# Nanobody variants against a pyridoxamine 5'-phosphate oxidase family protein

Target, a pyridoxamine 5'-phosphate oxidase family protein from an unclassified Halobaculum: MTHRTGDVDALVDNEMSETALEAALREHGTGVLSLANDGEAYAIPVSFGYDGERCYFVFIGYHEPSTKSTFAESTERATLTVYDVDGRDDWHSVNVRGRLTKLGEDDWTAAREAIGDNGWYPGLFRGADPRGRVDLWALEVEELTGYESA

Starting nanobody (both chains numbered sequentially): QVQLVESVGGLVQPGDSLRLSCAASGPGFEDYGIAWFRQVPGKEREFVSHISSDGRTLYADSVEGRFTISRDSAKRTVYLQMNTLAPEDTAAYYCAAFKGSEHLAFVQQMYDSWGQGTLVTVSS

Here is the predicted structure of the unmutated complex.
């Protein structure tokens, strides 16, 4: 097992093209959003919409501020990870990095269009309480990187 | 772009039933999910029920088992059958439409077309 010796070029050769990265973000509607507060990391599964420049998230809190809302308020720059594994030789992983910003009422038209149809939303399958507060957030895409199987 | 009109509501007694309809005009009804929301004066609008463009249904916990949503594509109409009505069901009822994932059906900000509302009063 000598794979580590001199094999940096093999990892670089698996980098996704810009076209493949864009396609992955448009094809997938779920991922993991990593947040930070005072040195503590907090990661959550999220649904998102992508418009080519921003990823949009709808956060649903119940009656009180949630941990995700508290961490999102404290996070200036976040990472969204999107991945798919269909088998040992059939996978890809994408990291989206950028500034995380809370949006207002004027942003809902663009967000509605970008969010569109997605197949997964945390909490929607059971016990969802529609009386929860709804906040709109965006990740400004500043860095887009990814790797895929050969 | 879809325009929505609710049927006339009514005044009923506890335990009664009432059926509301939401008639749609304009292009693309078959592509829209339709929801009912309700609002008591001074309170936030509350999700009641949704039916997707292909007929999948979703209900708020407070009405599941008592209310039934259905759609008739030929008449371009969505119905809300409300059974076992109680005074807490008293509200203005609104239908609303959007194209999108039913997973966000309870998020009122996702709806871009709304009816004008109809009052249902259940006497106390």
């Amino acid at each position: 097992m000598t794979h580590r010796t001199g094999d940096v070029d093999a990892l670089v050769d698996n980098e996704m093209s810009e076209t493949a990265l864009e396609a992955a973000l448009r094809e997938h509607g779920t991922g993991v959003l990593s947040l930070a507060n005072d040195g503590e990391a907090y990661a959550i599964p999220v649904s998102f919409g992508y418009d080519g420049e921003r990823c949009y998230f709808v956060f649903i809190g119940y009656h009180e501020p949630s941990t995700k809302s508290t961490f999102a308020e404290s996070t200036e720059r976040a990472t969204l990870t999107v991945y798919d594994v269909d088998g040992r030789d059939d996978w890809h992983s994408v990291n989206v990095r950028g500034r995380l910003t809370k949006l207002g009422e004027d942003d809902w038209t663009a967000a509605r269009e970008a969010i569109g149809d997605n197949g997964w939303y945390p909490g929607l399958f059971r016990g969802a309480d529609p009386r929860g507060r709804v906040d709109l957030w965006a990740l400004e895409v500043e860095e887009l990187t990814g790797y895929e199987s050969a | 772009q879809v325009q929505l009109v609710e049927s006339v509501g009514g005044l009923v007694q506890p335990g009664d039933s009432l059926r509301l309809s939401c008639a749609a005009s304009g292009p693309g009804f078959e592509d829209y999910g339709i929801a009912w929301f309700r609002q008591v004066p001074g309170k936030e609008r509350e999700f009641v029920s949704h039916i997707s463009s292909d007929g999948r249904t979703l209900y708020a916990d407070s009405v599941e088992g008592r209310f039934t949503i259905s759609r008739d594509s030929a008449k371009r109409t969505v119905y809300l059958q409300m059974n076992t009505l109680a005074p807490e069901d008293t509200a203005a009822y609104y239908c609303a439409a959007f194209k999108g994932s039913e997973h966000l059906a309870f998020v009122q900000q996702m709806y871009d077309s709304w009816g004008q509302g109809t009052l249902v009063t259940v006497s106390s």

All structures and binding outcomes here were predicted computationally, and none was measured experimentally.

## Step 1: G100T+H103D+L104A

The predicted verdict on G100T+H103D+L104A was detrimental, and the starting design remained the running best. In the binder's CDR3, Gly100 had made no stable contact, but His103 had rested against target Tyr121 and Phe125, and Leu104 against Tyr121. The variant could not be placed reliably, perhaps because aspartate and alanine covered these aromatic rings poorly.

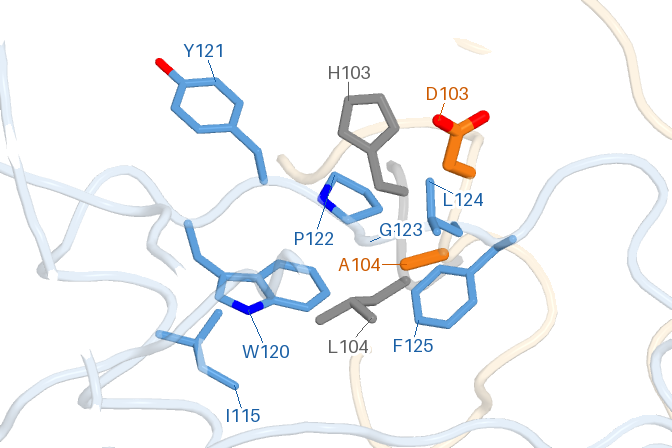
H103D and L104A near target Tyr121 and Phe125, with old side chains gray, new ones orange and target residues blue. Each close-up shows one of several predicted models, with close polar atoms joined by dashes; the description keeps to bonds found in a majority of the models.

## Step 2: S101N+L104T

S101N+L104T rendered the binder less sticky toward the target in the model and was dropped. Binder Ser101 had lacked a lasting contact, while the shorter, more polar threonine may have lost Leu104's hold on target Tyr121. No dependable binding mode emerged to separate the two effects.

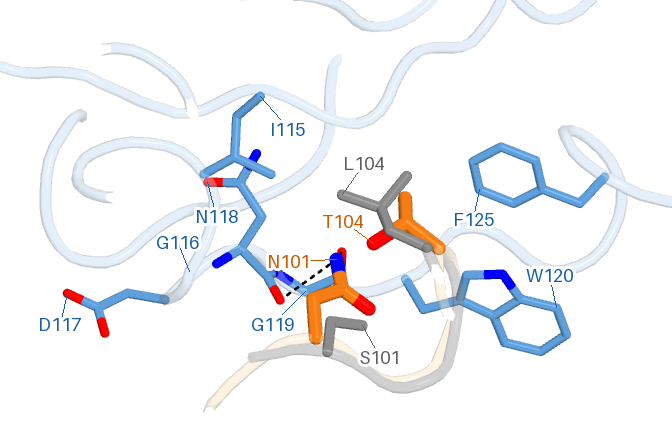
S101N and L104T near target Ile115, Trp120 and Phe125.

## Step 3: Y32L+L58P+D112A

Y32L+L58P+D112A was predicted to bind more tightly and became the running best. Binder positions 32 (CDR1) and 58 (CDR2) made no consistent target contact before or after. In CDR3, Ala112 lay against target Arg112 as Asp112 had, so that contact needed no negative charge. The contacts did not explain the gain.

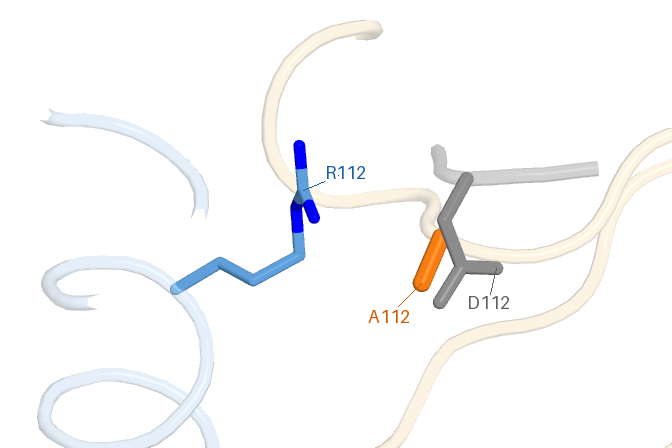
D112A beside target Arg112.

## Step 4: G100A+L104R

In the G100A+L104R variant, the computed association was much weaker than in the running best, which was retained. Binder Gly100 and Leu104 had grazed target Gly116 and Ile115, respectively, both in a helix. The variant had no credible placement, possibly because arginine brought a charge to a nonpolar surface or alanine restricted the loop.

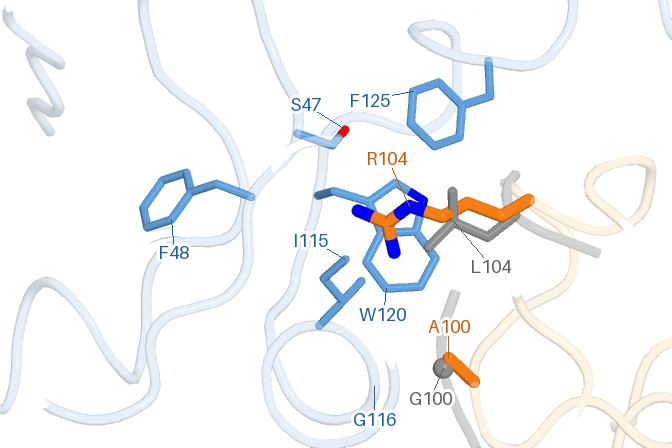
L104R and G100A near target Ile115, Gly116 and Phe125.

## Step 5: S101Y+M110Q

S101Y+M110Q was notable for greatly impairing predicted binding, and was discarded. Binder Met110 had nestled against target Trp108, Arg112 and Ile115, while Ser101 had brushed Gly119 and Trp120. The variant's position was uncertain. Glutamine may have been too polar for the helical patch, or tyrosine too bulky beside the target loop.

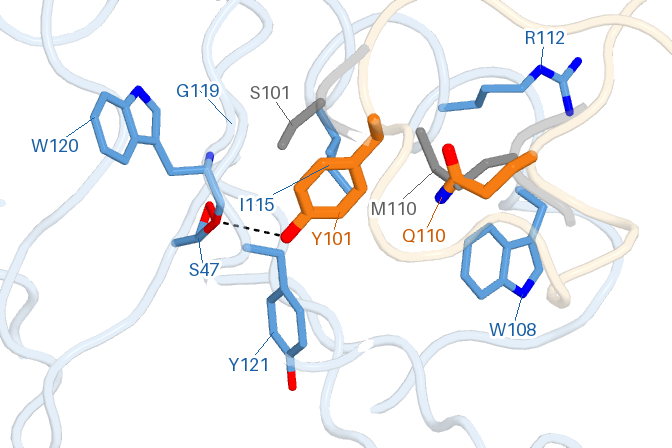
S101Y and M110Q near target Trp108, Arg112, Ile115 and Trp120.

## Step 6: G100F+F106R+A112G

The model judged G100F+F106R+A112G strongly detrimental, and the running best stood. Binder Phe106 had covered target Ile60 and Pro130, Ala112 had met Arg112, and Gly100 had skimmed Gly116. No reliable complex was obtained. Replacing an aromatic ring with a charge on nonpolar surface was a plausible cause, as was added bulk at position 100.

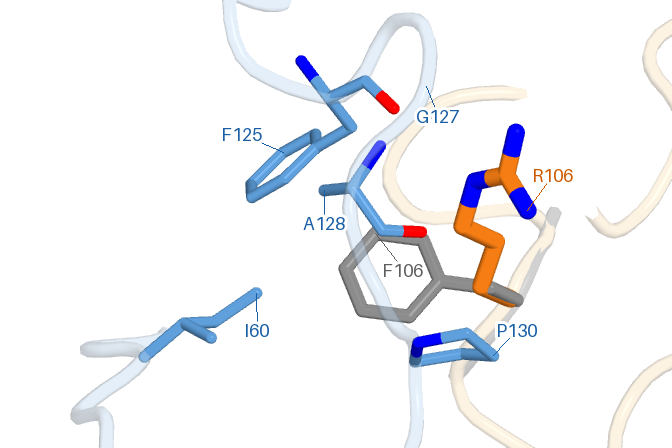
F106R, laid onto the earlier design's pose, near target Ile60 and Pro130.

## Step 7: K99L+A112D

K99L+A112D left the binder less sticky in the prediction and was not kept. Binder Leu99 lost the slight contact Lys99 had made with target Gly116, and His103 left Pro122. The restored Asp112 still lay against target Arg112. Together with step 3, this suggested a preference for alanine there, although neither step isolated that swap.

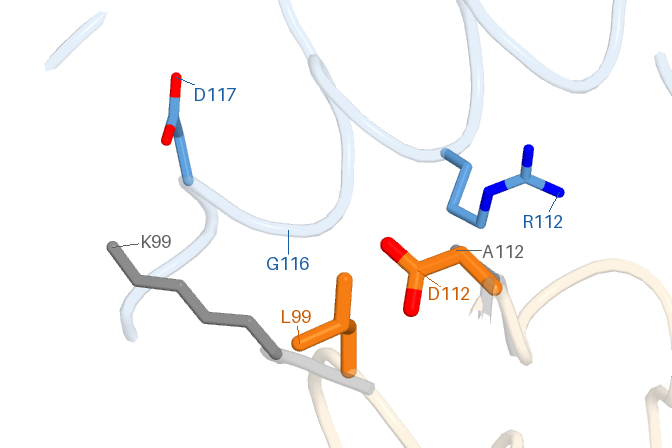
A112D and K99L near target Arg112, Gly116 and Asp117.

## Step 8: F98M+Q109S

F98M+Q109S made a tighter predicted binder and became the running best. CDR3 position 98 had no persistent target contact with either residue. Ser109 preserved Gln109's contact with target Trp108 and its backbone hydrogen bond to Arg112. Elsewhere, binder Lys99 settled against Gly116 and His103 against Tyr121, while Ala112 loosened from Arg112. The benefit may therefore have come indirectly, through a loop adjustment.

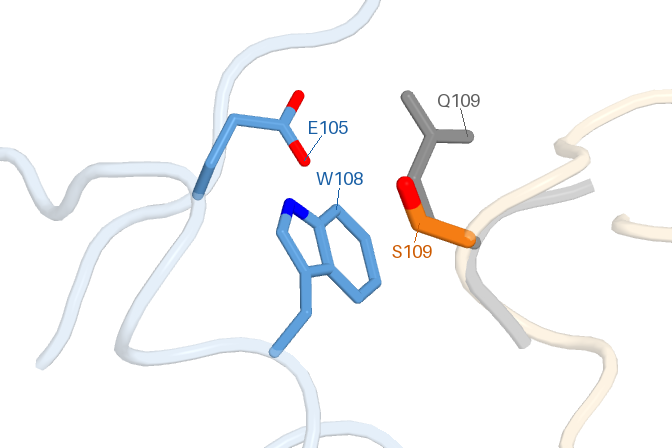
Q109S near target Glu105 and Trp108.

## Step 9: M110Y+Y111M+A112S

With M110Y+Y111M+A112S, the modelled interaction was far weaker than in the running best, and the swaps were rejected. Binder Met110 had fitted against target Trp108, Arg112 and Ile115, whereas Tyr111 and Ala112 had only skirted Arg112. The variant lacked a dependable placement. A rigid ring may have suited the helix less well than flexible methionine.

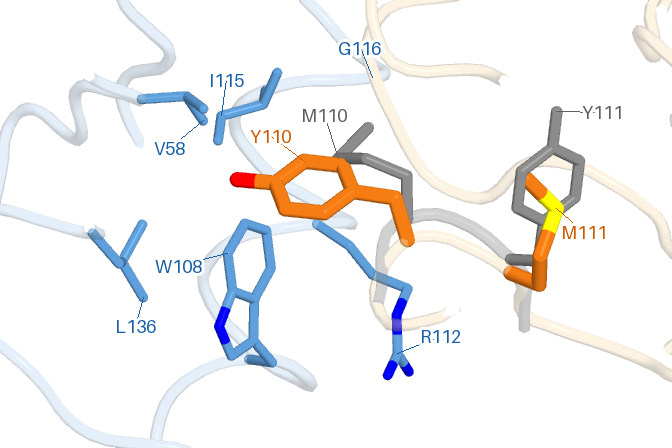
M110Y and Y111M, laid onto the earlier design's pose, near target Trp108, Arg112 and Ile115.

## Step 10: S101A+L104A

S101A+L104A merited attention because it sharply reduced predicted binding, leaving the running best unchanged. Binder Leu104 had spanned target Val58, in a strand, and Tyr121, in a loop, which Ser101 had also brushed. No convincing complex formed in the model, plausibly because alanine was too short to replace leucine.

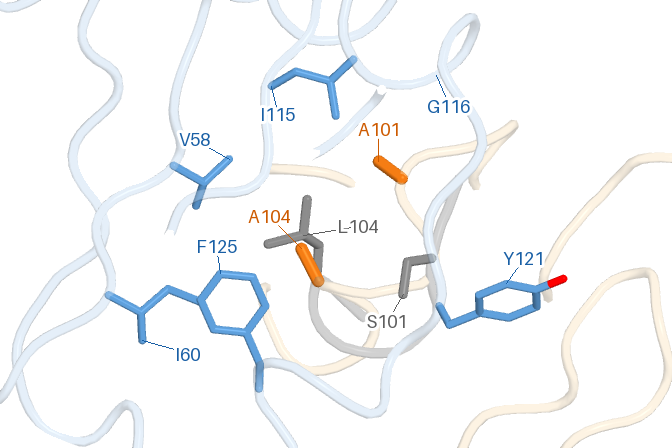
L104A and S101A near target Val58 and Tyr121.

## Step 11: P58V+L104F+V107N

The computed verdict on P58V+L104F+V107N was heavily unfavorable, and it was set aside. Binder Pro58 had made no regular contact, but Leu104 had met target Val58 and Tyr121, and Val107 had met Val134. The variant could not be positioned with confidence. Phenylalanine may have been the wrong shape, or asparagine too polar, for the nonpolar strands.

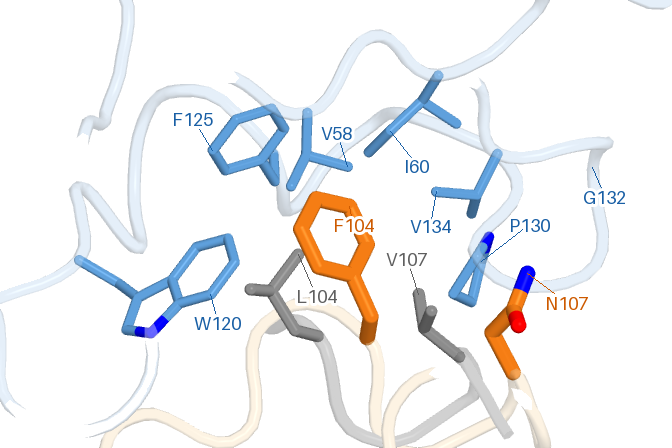
L104F and V107N near target Val58, Ile60 and Val134.

## Step 12: S101G+S109Q

S101G+S109Q made the binder stickier in the model and became the running best. The restored Gln109 kept the contact with target Trp108 and the backbone hydrogen bond to Arg112. Binder Ser101 had grazed Tyr121, whereas Gly101 lightly met Ile115, Gly116 and Gly119.

The binder shifted, and its His103 gained contact with target Ser47 and Gly119, hydrogen bonding to the serine. Binder Lys99 gave up Gly116 and a salt bridge with Asp117, and Leu104 left Tyr121. Glycine's small size and flexibility may have allowed this seating, although its effect was not isolated.

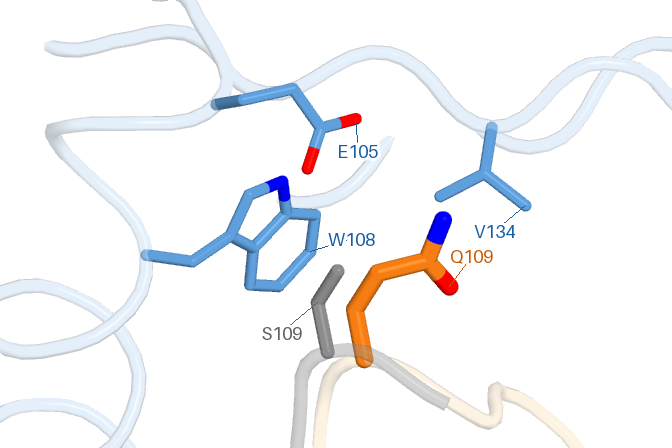
S109Q near target Glu105, Trp108 and Val134.

## Step 13: H103F+F106V+M110Y

H103F+F106V+M110Y was predicted to bind far more loosely than the running best and was dropped. Binder His103 had lain against target Ser47, Gly119, Trp120 and Tyr121. Phe103 met Ser47, Ile115 and Phe125, but could not form histidine's hydrogen bond. Val106 lost Phe106's contact with Ile60 and only brushed Pro130.

Binder Tyr110 kept Met110's contacts with target Arg112 and Ile115, adding hydrogen bonds through its own backbone to Arg112 and to the backbone of Gly116. Leu104 also reached Ile115, Val107 reached Ile60, and Gln109 reached Val134. These additions evidently did not compensate.

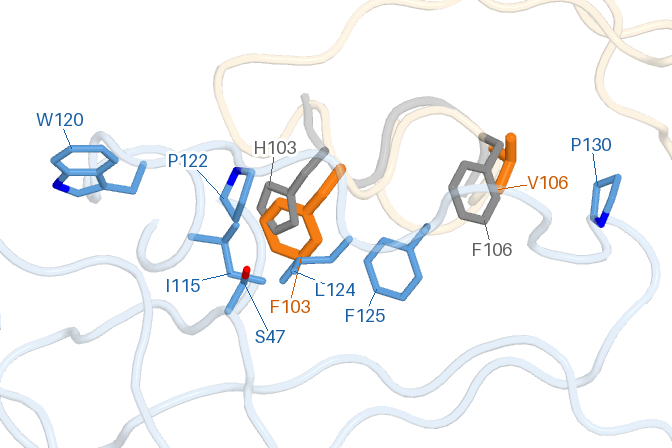
H103F and F106V near target Ser47, Phe125 and Pro130.

## Step 14: P58Y+G101A+A105E

The P58Y+G101A+A105E variant had a much weaker computed hold than the running best and was rejected. Binder Pro58 had come to rest on target Phe125, whereas Tyr58 met Arg126. Ala101 lost glycine's light contacts, and Glu105 put a charge beside nonpolar Val58 and Ile60, where Ala105 had made no stable contact.

The binder moved, and His103 lost target Ser47 and Gly119, which probably contributed. Salt bridges from binder Lys99 to Glu113 and Asp117, and contact between Gln109 and Val134, did not rescue it.

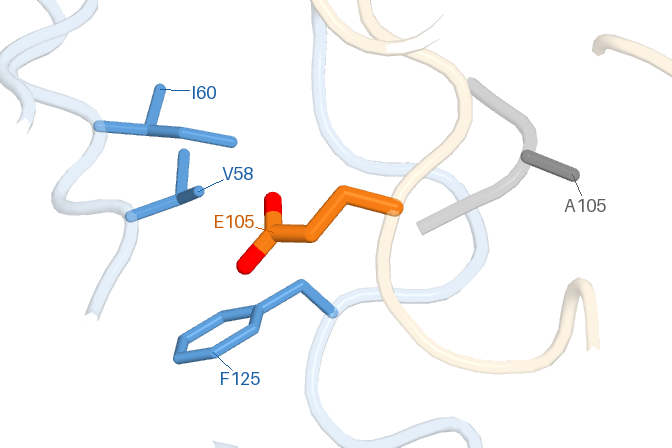
A105E near target Val58, Ile60 and Phe125, with the old binder laid onto the new pose.

## Step 15: L104I+V107P

L104I+V107P was of interest because it severely impaired predicted binding, so the running best was kept. Binder position 104 left target Val58 and merely grazed Pro122 and Gly123. Pro107 retained Val107's contact with Val134 and added Ile60, but its ring may have distorted the loop. As the binder shifted, His103 lost Ser47 and Phe106 lost Ile60, while Lys99 again formed salt bridges with Glu113 and Asp117.

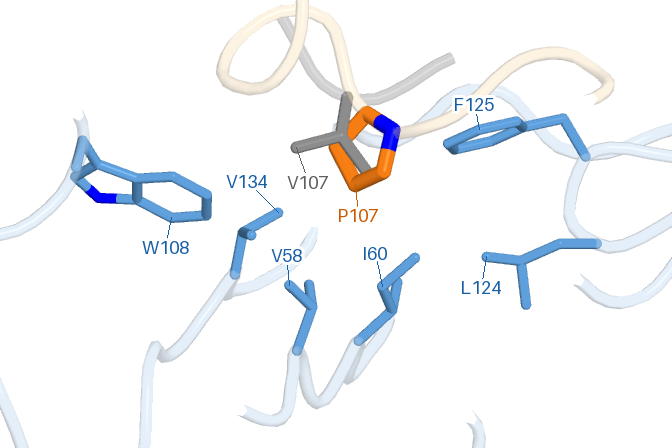
V107P near target Val58, Ile60 and Val134.

## Step 16: E102I+Y111V

The prediction for E102I+Y111V was strongly adverse, and neither swap was kept. Binder Glu102 had made no sustained contact and Tyr111 had only brushed target Arg112, yet the variant had no reliable placement. The contacts did not account for this; either residue may have supported the shape of CDR3.

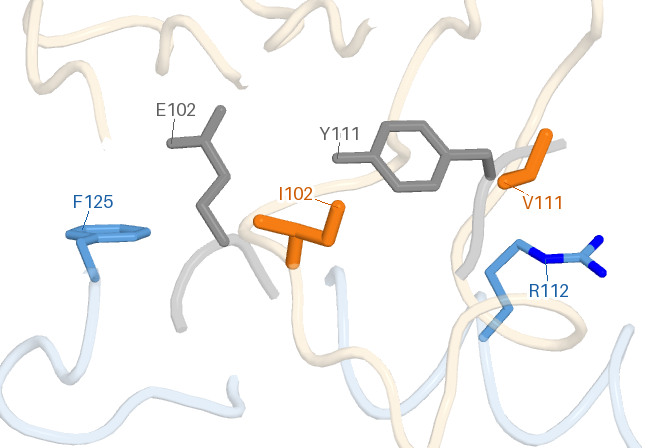
E102I and Y111V, laid onto the earlier design's pose, near target Arg112 and Phe125.

## Step 17: E102Y+Y111E

E102Y+Y111E rendered the modelled binder far less sticky and was discarded. Binder Glu111 could in principle have paired with target Arg112, which Tyr111 had grazed, but no trustworthy complex emerged. Since Glu102 had lacked a stable contact, an indirect effect again seemed possible.

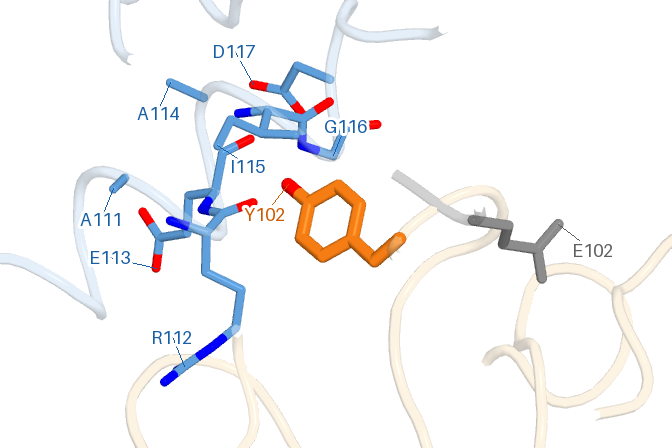
E102Y, laid onto the earlier design's pose, near target Arg112, Ile115 and Asp117.

## Step 18: L104I+Y111F

L104I+Y111F made a much looser predicted binder and was not adopted. Binder Ile104 kept leucine's contact with target Val58 and added Ile60 and Phe125, while Phe111 brushed Arg112 as tyrosine had. His103 lost Gly119. These modest changes did not explain so large a decline, which may have involved isoleucine's branching or the missing tyrosine hydroxyl.

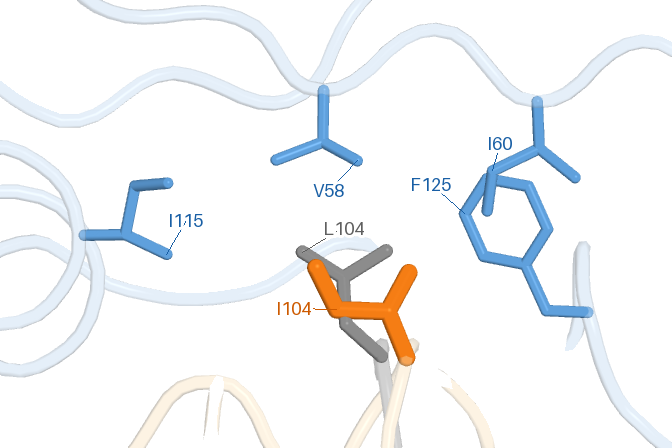
L104I near target Val58, Ile60 and Phe125.

## The final design and the target's preferences

The best design came from step 12 and carried Y32L+L58P+F98M+S101G+D112A. It was predicted to bind far better than the start, with moderate confidence in its interface.

Final sequence: QVQLVESVGGLVQPGDSLRLSCAASGPGFEDLGIAWFRQVPGKEREFVSHISSDGRTPYADSVEGRFTISRDSAKRTVYLQMNTLAPEDTAAYYCAAMKGGEHLAFVQQMYASWGQGTLVTVSS

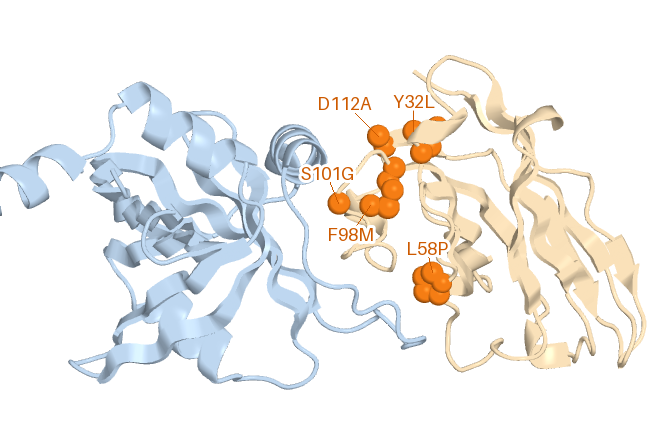
The final complex, with the target pale blue, the binder pale orange and side chains that differ from the start as orange spheres.

The predictions favored an interface carried mainly by CDR3, although no swap was tested alone. Binder His103 offered a ring able to hydrogen bond to target Ser47 while lying against Gly119, Trp120 and Tyr121. Nonpolar Leu104, Phe106 and Val107 covered the strand residues Val58, Ile60 and Val134, respectively. Binder Pro58 and framework Phe47 added nonpolar contacts with target Phe125 and Pro130.

Along the target helix, the predictions favored flexible, nonpolar Met110 against Arg112 and Ile115, and a small Ala112 beside Arg112. Binder position 109 met Trp108 and hydrogen bonded to Arg112 through its backbone, accepting either glutamine or serine. Glycine appeared to suit binder positions 100 and 101.

The predictions argued against charged or polar residues on the nonpolar strands, and against replacing binder His103, Leu104 or Met110. Variants that altered Glu102 or Tyr111 also fared poorly, despite how little those residues touched the target. Extra contacts and salt bridges did not offset the predicted losses in variants that broke His103's hydrogen bond to target Ser47.